Client: The target is a DUF2007 domain-containing protein from Methanomicrobiaceae.

Target sequence: MVIRVHEQKDLIEKVKLVFSNYTDLDIVMGELASLGFLRTGGNPDILALENTELELYIHINIDNNEKILNYEVLTFDDIKKSLE

Starting antibody Fv: VH: EVKLHQSGAELVNPGASVKISCKAPGYLFLLSATEWVKQRPGHGLEWIGEISPFFRTINYNEKFKDKATFTADTSSNTAYMQLSSLTSDDSAVYYCAKHPPVYWGQGTTVTVSS VL: DIELTQSPSSMYASLGERVTITCKASQDIRGNVNWFQQKPGKSPKTLIYHSNVLLDGVPSRFSGSGSGQDYSLIISSLEFEDMGIYYCLQTRSKPYTFGGGTKLELK

Modelled complex:
């Protein structure tokens, strides 16, 4: 494993702050983009984002009005296990 | 640095089919949809569609639903686009990209002969 | 489909000039705009993600701004290597659509 674990932890804490400080999806997406999280696409009901440098992923669940319901931060290993 | 590698240039006859490949790093391939884009000289860019192995979704631009077919092989981290019933209008450079189109492949030139 | 109108379609500019390229969407795209550059014979290179986020390795003279339907790419001081065609791309709704491009040439 060549993932920079301490930088991952720091980034995860910044992500938590974004969701604790903001509820509007447009604002949250902009803040996460500034942290290096780019949308992955593929699903209209789950916004999936990735930070490729640190191999961190965010899944945001939204309702039909694009209100944030919850979020989850995932590692590459978490994503791999979910596909097994 | 993210690198997407596409298969080489194709010279094909009208009416034939061609299959273009796009290989990505596993961490990028796994969750990120593969986007396909067409560029003809002087005609700008057109989104053909996307495939997401993780979400098991395929979305085609309506313009291309009868032209393009997407598949993916997770064991080789490779996405494919097959173009069928080729005509001169299909002569173009085709790109794969990772989503939203941020990381681009080098392009695959398809030339449909006379 | 969301239509993107880029302006200008082409322009000449001098080294050191501030360059502004605009992209107008046919409906609100809520910041879901990427900007990319393409040089002759080369693949696209993304500069700006989500209206204003500069990607790694992109010179700081590039910036993006805008909201709603109106977005801009700005080059604060034009350099010789900035010649090429610039495109906006919306990812708000499928099908994703591209602007028509802005060809930037040295004066």
């Amino acid at each position: 494993m060549v993932i920079r674990v301490h930088e991952q932890k720091d980034l995860i804490e910044k992500v938590k702050l974004v969701f604790s400080n903001y509820t509007d999806l447009d604002i949250v997406m902009g803040e996460l983009a500034s942290l290096g999280f780019l949308r992955t696409g593929g699903n209209p009901d789950i916004l999936a984002l990735e930070n490729t440098e640190l191999e961190l992923y965010i899944h945001i669940n939204i309702d039909n009005n694009e209100k944030i319901l919850n979020y989850e931060v995932l590692t590459f290993d978490d994503i791999k296990k979910s596909l097994e | 640095e993210v690198k997407l590698h596409q298969s080489g240039a194709e010279l094909v006859n009208p009416g034939a089919s061609v299959k273009i490949s796009c290989k990505a790093p596993g961490y990028l391939f796994l969750l990120s949809a593969t986007e396909w884009v067409k560029q003809r000289p002087g005609h700008g860019l057109e989104w053909i569609g996307e495939i997401s192995p993780f979400f098991r979704t395929i979305n085609y631009n309506e313009k291309f639903k009868d032209k393009a077919t997407f598949t993916a092989d997770t064991s080789s981290n490779t996405a494919y686009m097959q173009l069928s019933s080729l005509t001169s209008d299909d002569s173009a450079v085709y790109y794969c990209a990772k989503h939203p189109p941020v990381y681009w492949g080098q392009g695959t030139t398809v030339t449909v002969s006379s | 489909d969301i239509e993107l109108t880029q302006s200008p379609s082409s322009m000449y500019a001098s080294l050191g000039e501030r360059v502004t390229i605009t992209c107008k969407a046919s409906q609100d795209i809520r910041g879901n705009v990427n900007w990319f550059q393409q040089k002759p014979g080369k693949s696209p290179k993304t500069l700006i993600y989500h209206s204003n986020v500069l990607l790694d390795g992109v010179p700081s003279r590039f910036s993006g701004s805008g909201s709603g339907q109106d977005y801009s790419l700005i080059i604060s001081s034009l350099e010789f290597e900035d010649m090429g065609i610039y495109y906006c791309l919306q990812t708000r709704s499928k099908p994703y659509t591209f602007g028509g491009g802005t060809k930037l040439e040295l004066k």

Consultant: All structures and binding effects here are computed predictions, not laboratory measurements.

Client: Numbering each chain sequentially, what does VH Y27->E do?

Consultant: The modelled interface improves, and this variant becomes the working design. In CDR-H1, tyrosine rests against target T52 and F76, while glutamate keeps only F76. Elsewhere, VH S52 gains target G42 and VH L30 loses target L83. These contacts do not clearly explain the gain.

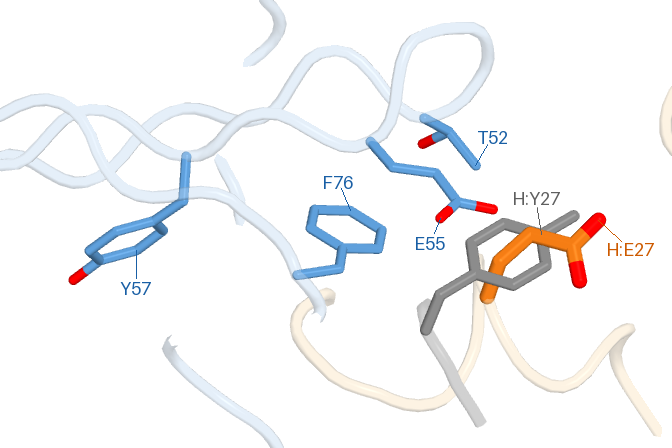
VH Y27->E near target T52 and F76, with the old side chain gray, the new one orange and target residues blue. Here and below, any dashes link polar atoms that lie close in one sampled model; the discussion ignores those that don't recur across predictions.

Client: What about VH H99->N, in CDR-H3?

Consultant: Predicted affinity decreases sharply. Histidine lies against target L38, R39 and E50 and hydrogen-bonds to that glutamate. Here the smaller asparagine touches only target T40, suggesting that the lost contacts matter.

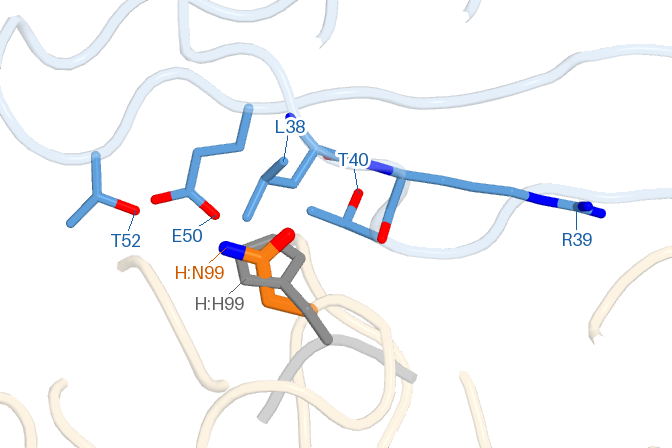
VH H99->N beside target L38, R39, T40 and E50.

Client: And next door, VH P100->V?

Consultant: Predicted affinity is essentially unchanged, so the swap is not kept. Proline and valine, both compact and nonpolar, each lean on target R39. A new salt bridge between VL D56 and target R4 brings no evident net benefit.

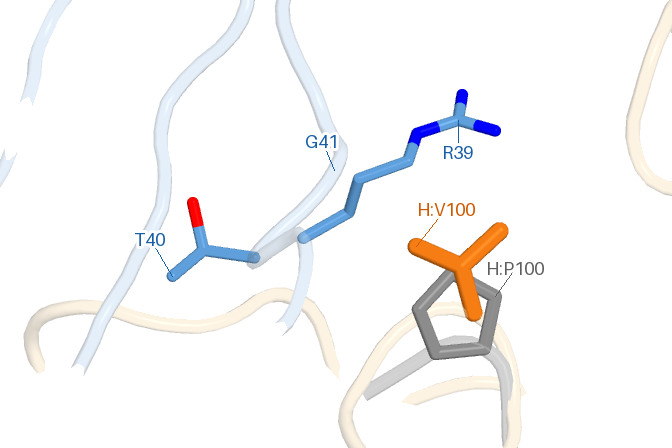
VH P100->V beside target R39, T40 and G41.

Client: How does VH E27->Y/H99->N with VL L55->F/T91->D fare?

Consultant: It is a large predicted loss. VH N99 again trades histidine's contacts for target T40. VL D91 keeps the backbone hydrogen bond to target R39 but loses threonine's additional one, despite offering a complementary charge. VH Y27 still touches target F76, and VL position 55 has no steady contact either way.

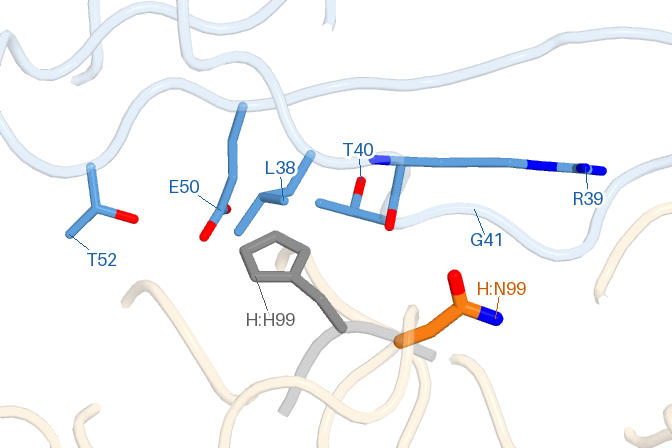
VH H99->N among target L38, R39, T40 and E50.

Client: What happens with VH E27->Y/A33->R/S52->D/H99->T?

Consultant: This variant is far less likely to bind, by the model, and has no reliable placement. In the working design, VH A33 makes a backbone hydrogen bond with target T40 and touches G41, while VH S52 meets target G42. Arginine and aspartate may fit poorly against that loop, though VH H99 is also gone.

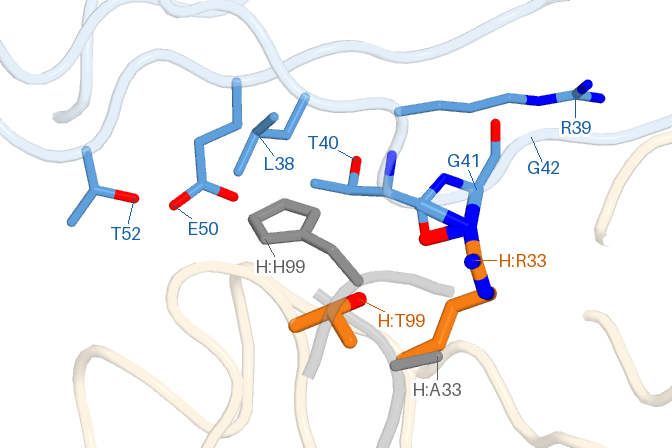
VH H99->T/A33->R near target T40, G41 and E50.

Client: And VH L31->G/S32->G/F55->L/Y103->W?

Consultant: A much weaker binder is expected, with no dependable pose. Glycine removes the VH L31 side chain that covers target E50, Y57, F76 and I79, and two glycines may loosen CDR-H1. The aromatic contacts of VH F55 and Y103 could suffer too.

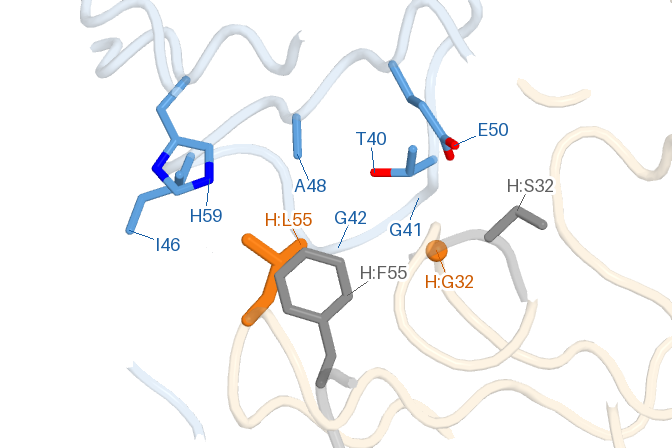
VH F55->L/S32->G near target T40, G42 and A48.

Client: What of VH L31->Y/S52->I/V102->K with VL Y49->N?

Consultant: Predicted affinity falls steeply, and the new contacts cannot be trusted. VH V102 and VL Y49 both touch target L38 in the working design, so polar replacements plausibly spoil that hydrophobic patch. The two other swaps add bulk that may not fit.

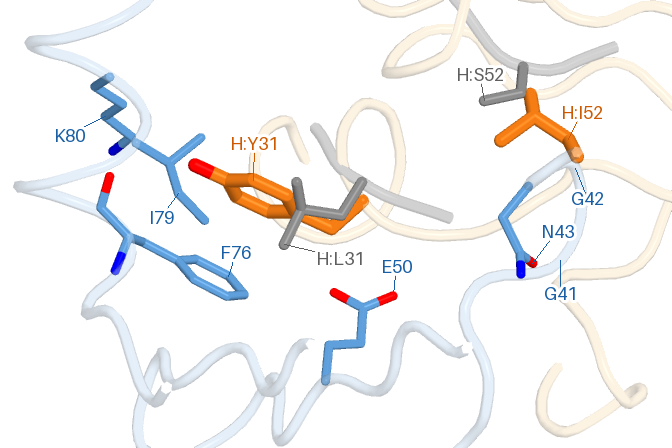
VH L31->Y/S52->I, overlaid on the earlier pose, near target G42, F76 and I79.

Client: How about VH L30->F/S32->A/S52->N/F55->L?

Consultant: The modelled interface deteriorates greatly. In CDR-H2, VH F55 lies across target G42, N43, P44 and A48, whereas leucine only grazes the region. VH F30 keeps target K80 but loses F76, and VH Y103 leaves target L38. New hydrogen bonds, including one from VH N52 to the target G41 backbone, do not compensate.

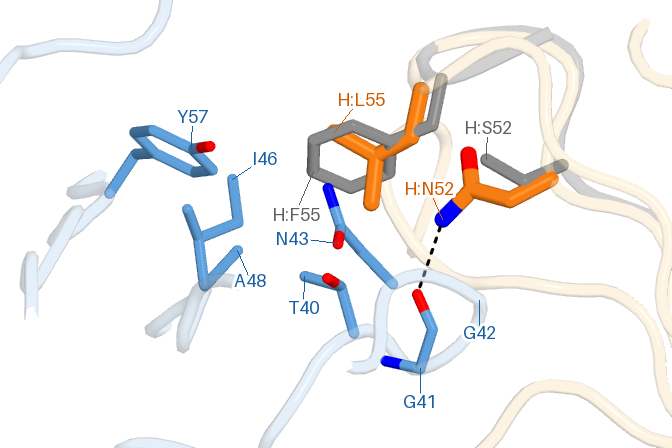
VH F55->L/S52->N beside target G41, G42 and N43.

Client: What comes of VH L28->F/E50->L/F54->M/Y103->L?

Consultant: A large predicted loss, with the binding geometry unresolved. Leucine cannot reproduce the hydrogen bond from VH E50 to the target G42 backbone. The variant also gives up the VH F54 ring against target Y57, I79 and L83, and the VH Y103 ring against target L38. Any of these could contribute.

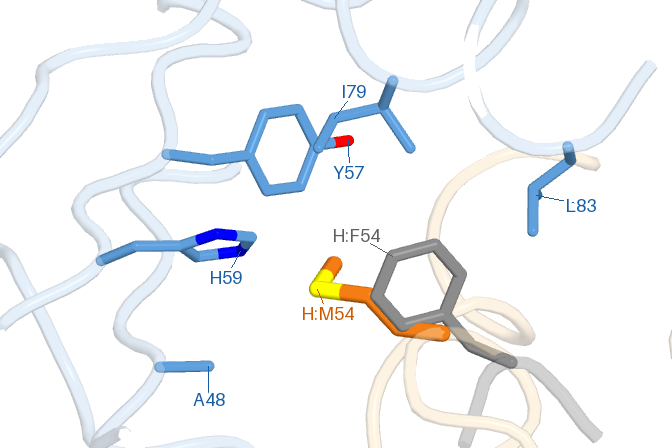
VH F54->M near target Y57, I79 and L83.

Client: And VH S32->L/F55->M/H99->G with VL Y49->Q?

Consultant: By the model, binding becomes far less likely, and no convincing complex emerges. Three contacting rings disappear together, including framework residue VL Y49, which touches target A33 and L38 and hydrogen-bonds to the R39 backbone. Flexible replacements probably fill those spaces poorly.

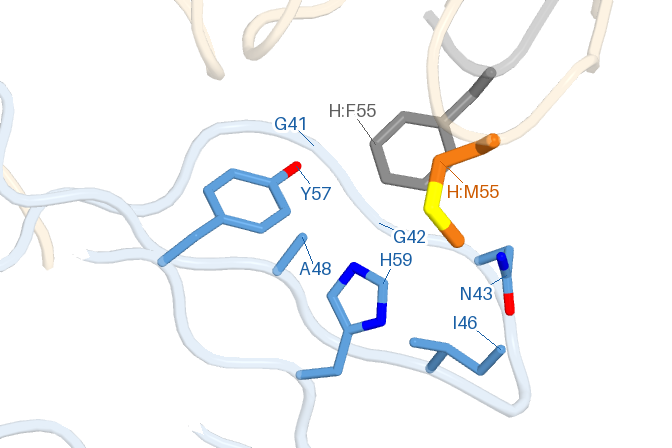
VH F55->M near target G42, N43 and A48.

Client: What does VL V53->N do alone?

Consultant: Predicted affinity decreases greatly. This CDR-L2 valine sits against A33 on a target helix. Asparagine's placement is uncertain, but a polar amide probably suits that small nonpolar surface badly.

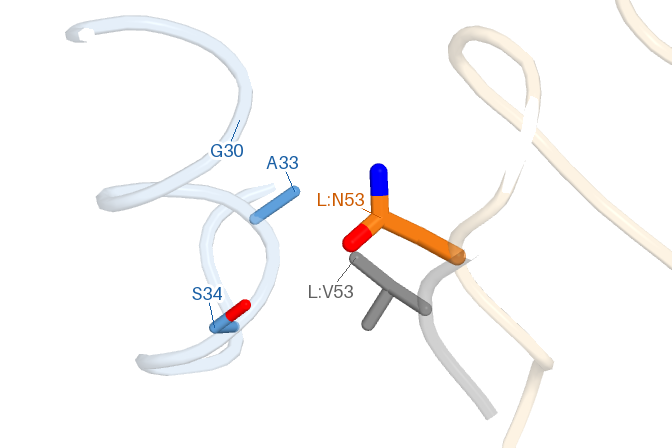
VL V53->N beside target G30, A33 and S34.

Client: How does VH L28->H/S32->E/F54->L with VL R30->P compare?

Consultant: It is expected to be a much weaker binder and lacks a trustworthy pose. Proline cannot make the salt bridges from VL R30 to target D26 and E66. VH E32 may also bring negative charge close to target E50, though neither effect is isolated.

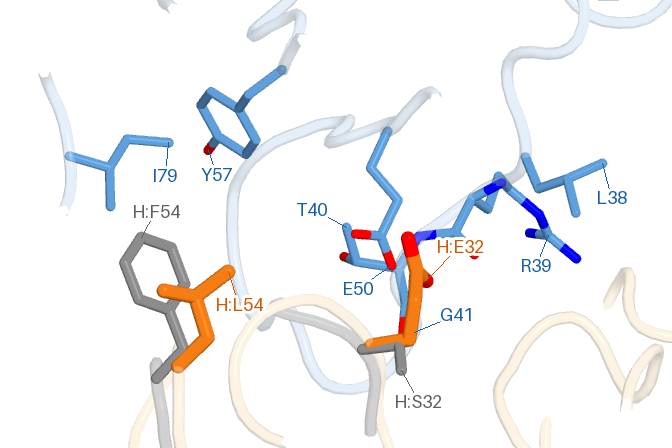
VH F54->L/S32->E, overlaid on the earlier pose, near target T40, E50 and Y57.

Client: What about VH E27->Y/F54->L/H99->N with VL R92->K?

Consultant: The modelled interface deteriorates sharply. VH N99 again reaches only target T40, and VH L54 keeps target L83 while losing Y57 and I79. VH Y27 regains target T52 and VL K92 preserves the salt bridge to target E66, so those swaps seem less likely causes.

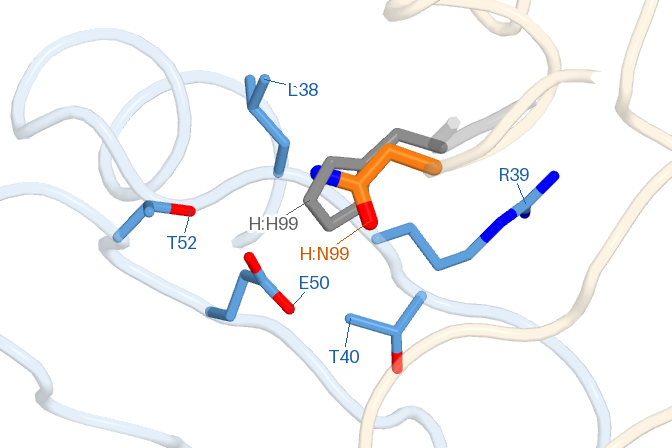
VH H99->N near target L38, T40 and E50.

Client: And VH E27->Y/H99->N/P100->V with VL T91->G?

Consultant: Predicted affinity increases, and all four swaps enter the working design. This time VH N99 touches target L38 and hydrogen-bonds to target E50 and the R39 backbone. VH V100 stays against target R39, VL G91 keeps its backbone bond to that arginine, and VH Y27 touches target T52 and F76. Glycine, valine or both may let asparagine settle differently, but no variant separates those possibilities.

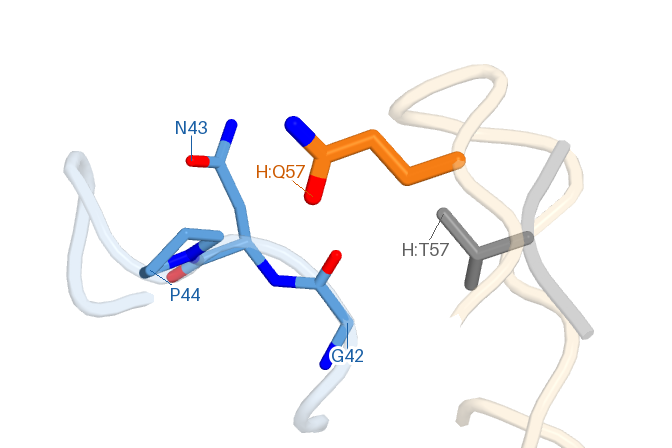
VH T57->Q near target G42, N43 and P44.

Client: Taking the comparison from before those four swaps, with only VH Y27->E in place, what does VH L28->W/S32->N/T57->Q with VL N32->V do?

Consultant: It gives a large predicted loss and no settled pose. VH T57 hydrogen-bonds to the target G42 backbone and touches P44, and the longer glutamine may overshoot. The other three original residues only brush the target, so the cause is unclear.

Client: Against that same design, what of VH L31->S/F55->Y with VL Y49->H/V53->I?

Consultant: The model makes it far less likely to bind and cannot place it reliably. Serine shrinks the hydrophobic VH L31, while both VL swaps alter residues touching target A33. The added hydroxyl at VH position 55 may also crowd the target loop.

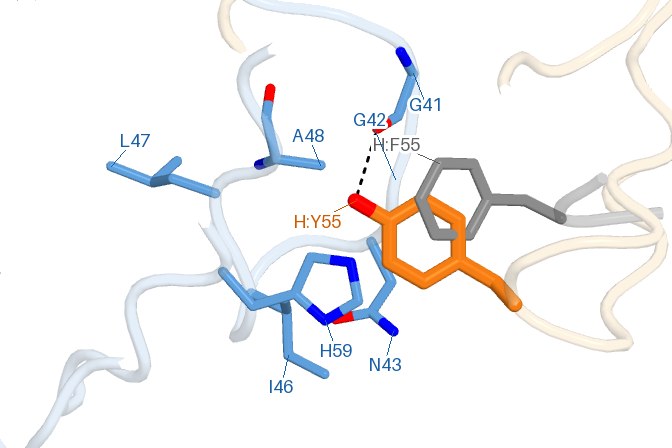
VH F55->Y near target G42, N43 and A48.

Client: So which swaps carry forward?

Consultant: VH E27->Y/H99->N/P100->V with VL T91->G. In that working design, VL H50 also gains target A33, and VL D56 forms a salt bridge with target R4.

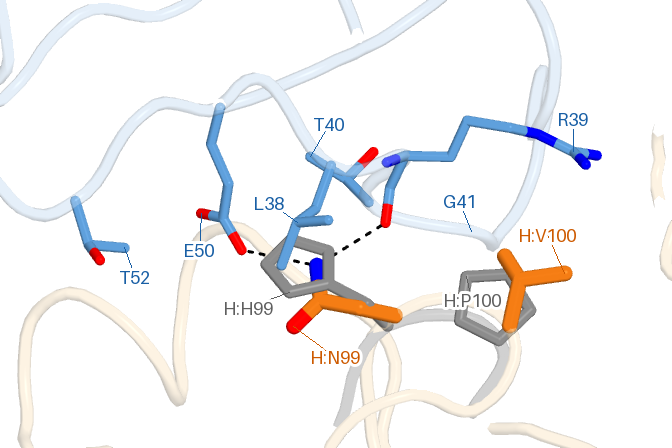
VH H99->N/P100->V beside target L38, R39 and E50.

Client: From there, what does VH Y27->L/L31->M/V102->M with VL R30->Y do?

Consultant: Predicted affinity drops steeply. VL Y30 still touches target D26 but loses arginine's salt bridges to target D26 and E66, a plausible cost. VH L27 keeps only target F76, and VH M102 stays on target L38. VH M31 gains target Y57 and a backbone bond to T40 without rescuing the variant.

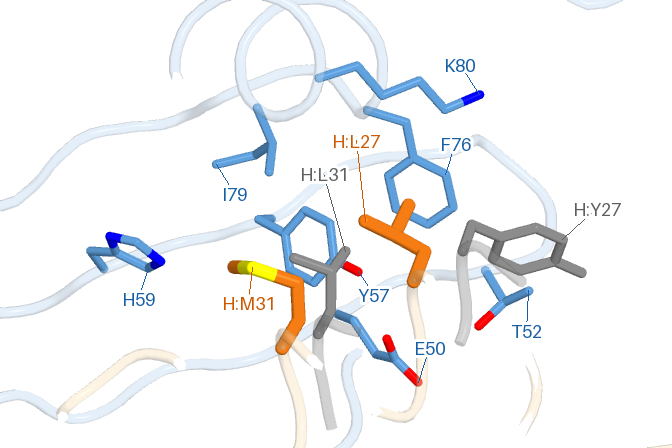
VH L31->M/Y27->L near target Y57, F76 and I79.

Client: And VH L31->I with VL G31->N/L55->F/K94->L?

Consultant: The modelled interface improves, and these swaps are kept. VH I31 touches target E50, Y57 and I79, where leucine meets F76 and I79. VL L94 rests on target P44, a nonpolar partner, whereas lysine only skims G42. VH Y27 also gains a hydrogen bond to target E50. VL N31 and F55 make no steady contact, and no single swap can take the credit.

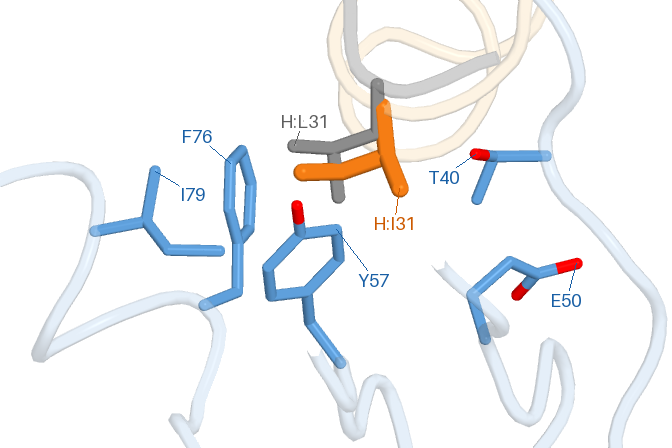
VH L31->I beside target E50, Y57 and I79.

Client: Which design is best overall?

Consultant: This latest working design, which is expected to be a much stronger binder than the start and has a confidently modelled interface.

Final sequences: VH: EVKLHQSGAELVNPGASVKISCKAPGYLFLISATEWVKQRPGHGLEWIGEISPFFRTINYNEKFKDKATFTADTSSNTAYMQLSSLTSDDSAVYYCAKNVPVYWGQGTTVTVSS VL: DIELTQSPSSMYASLGERVTITCKASQDIRNNVNWFQQKPGKSPKTLIYHSNVLFDGVPSRFSGSGSGQDYSLIISSLEFEDMGIYYCLQGRSLPYTFGGGTKLELK

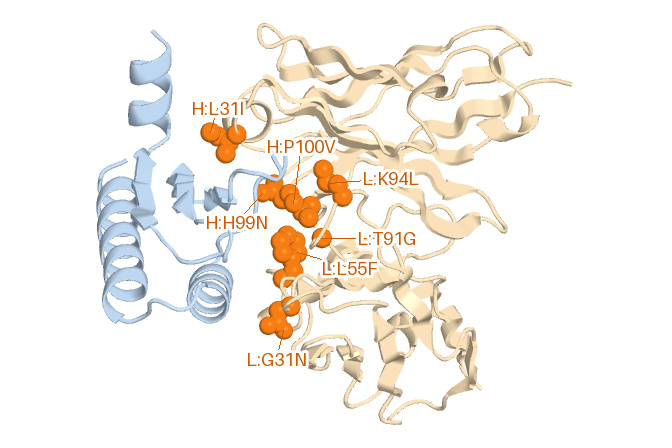
The final complex, with the target pale blue, the binder pale orange and side chains that differ from the start as orange spheres.

Client: What does this target want from a binder?

Consultant: The predictions favor a close fit along the target loop from L38 to P44. Small residues, VH A33 and VL G91, offer it backbone hydrogen bonds, polar VH E50, T57 and N59 bond to target G42, and aromatic VH F55 lies alongside. VH position 99 does best when it reaches target L38 and E50, which histidine does and asparagine manages only in the designs with VH V100 and VL G91.

They also favor hydrophobic cover: VH V102, VH Y103 and VL Y49 around target L38, VL V53 on target A33, and VH Y27, I31 and F54 across target Y57, F76 and I79. Positive side chains at VL 30 and 92 complement the target's acidic D26 and E66 patch.

The predictions discourage asparagine at VL 53. Less certainly, because those swaps come in groups, they also discourage crowding the target's G41 and G42, stripping the contacting aromatic rings, and removing the charge at VL 30.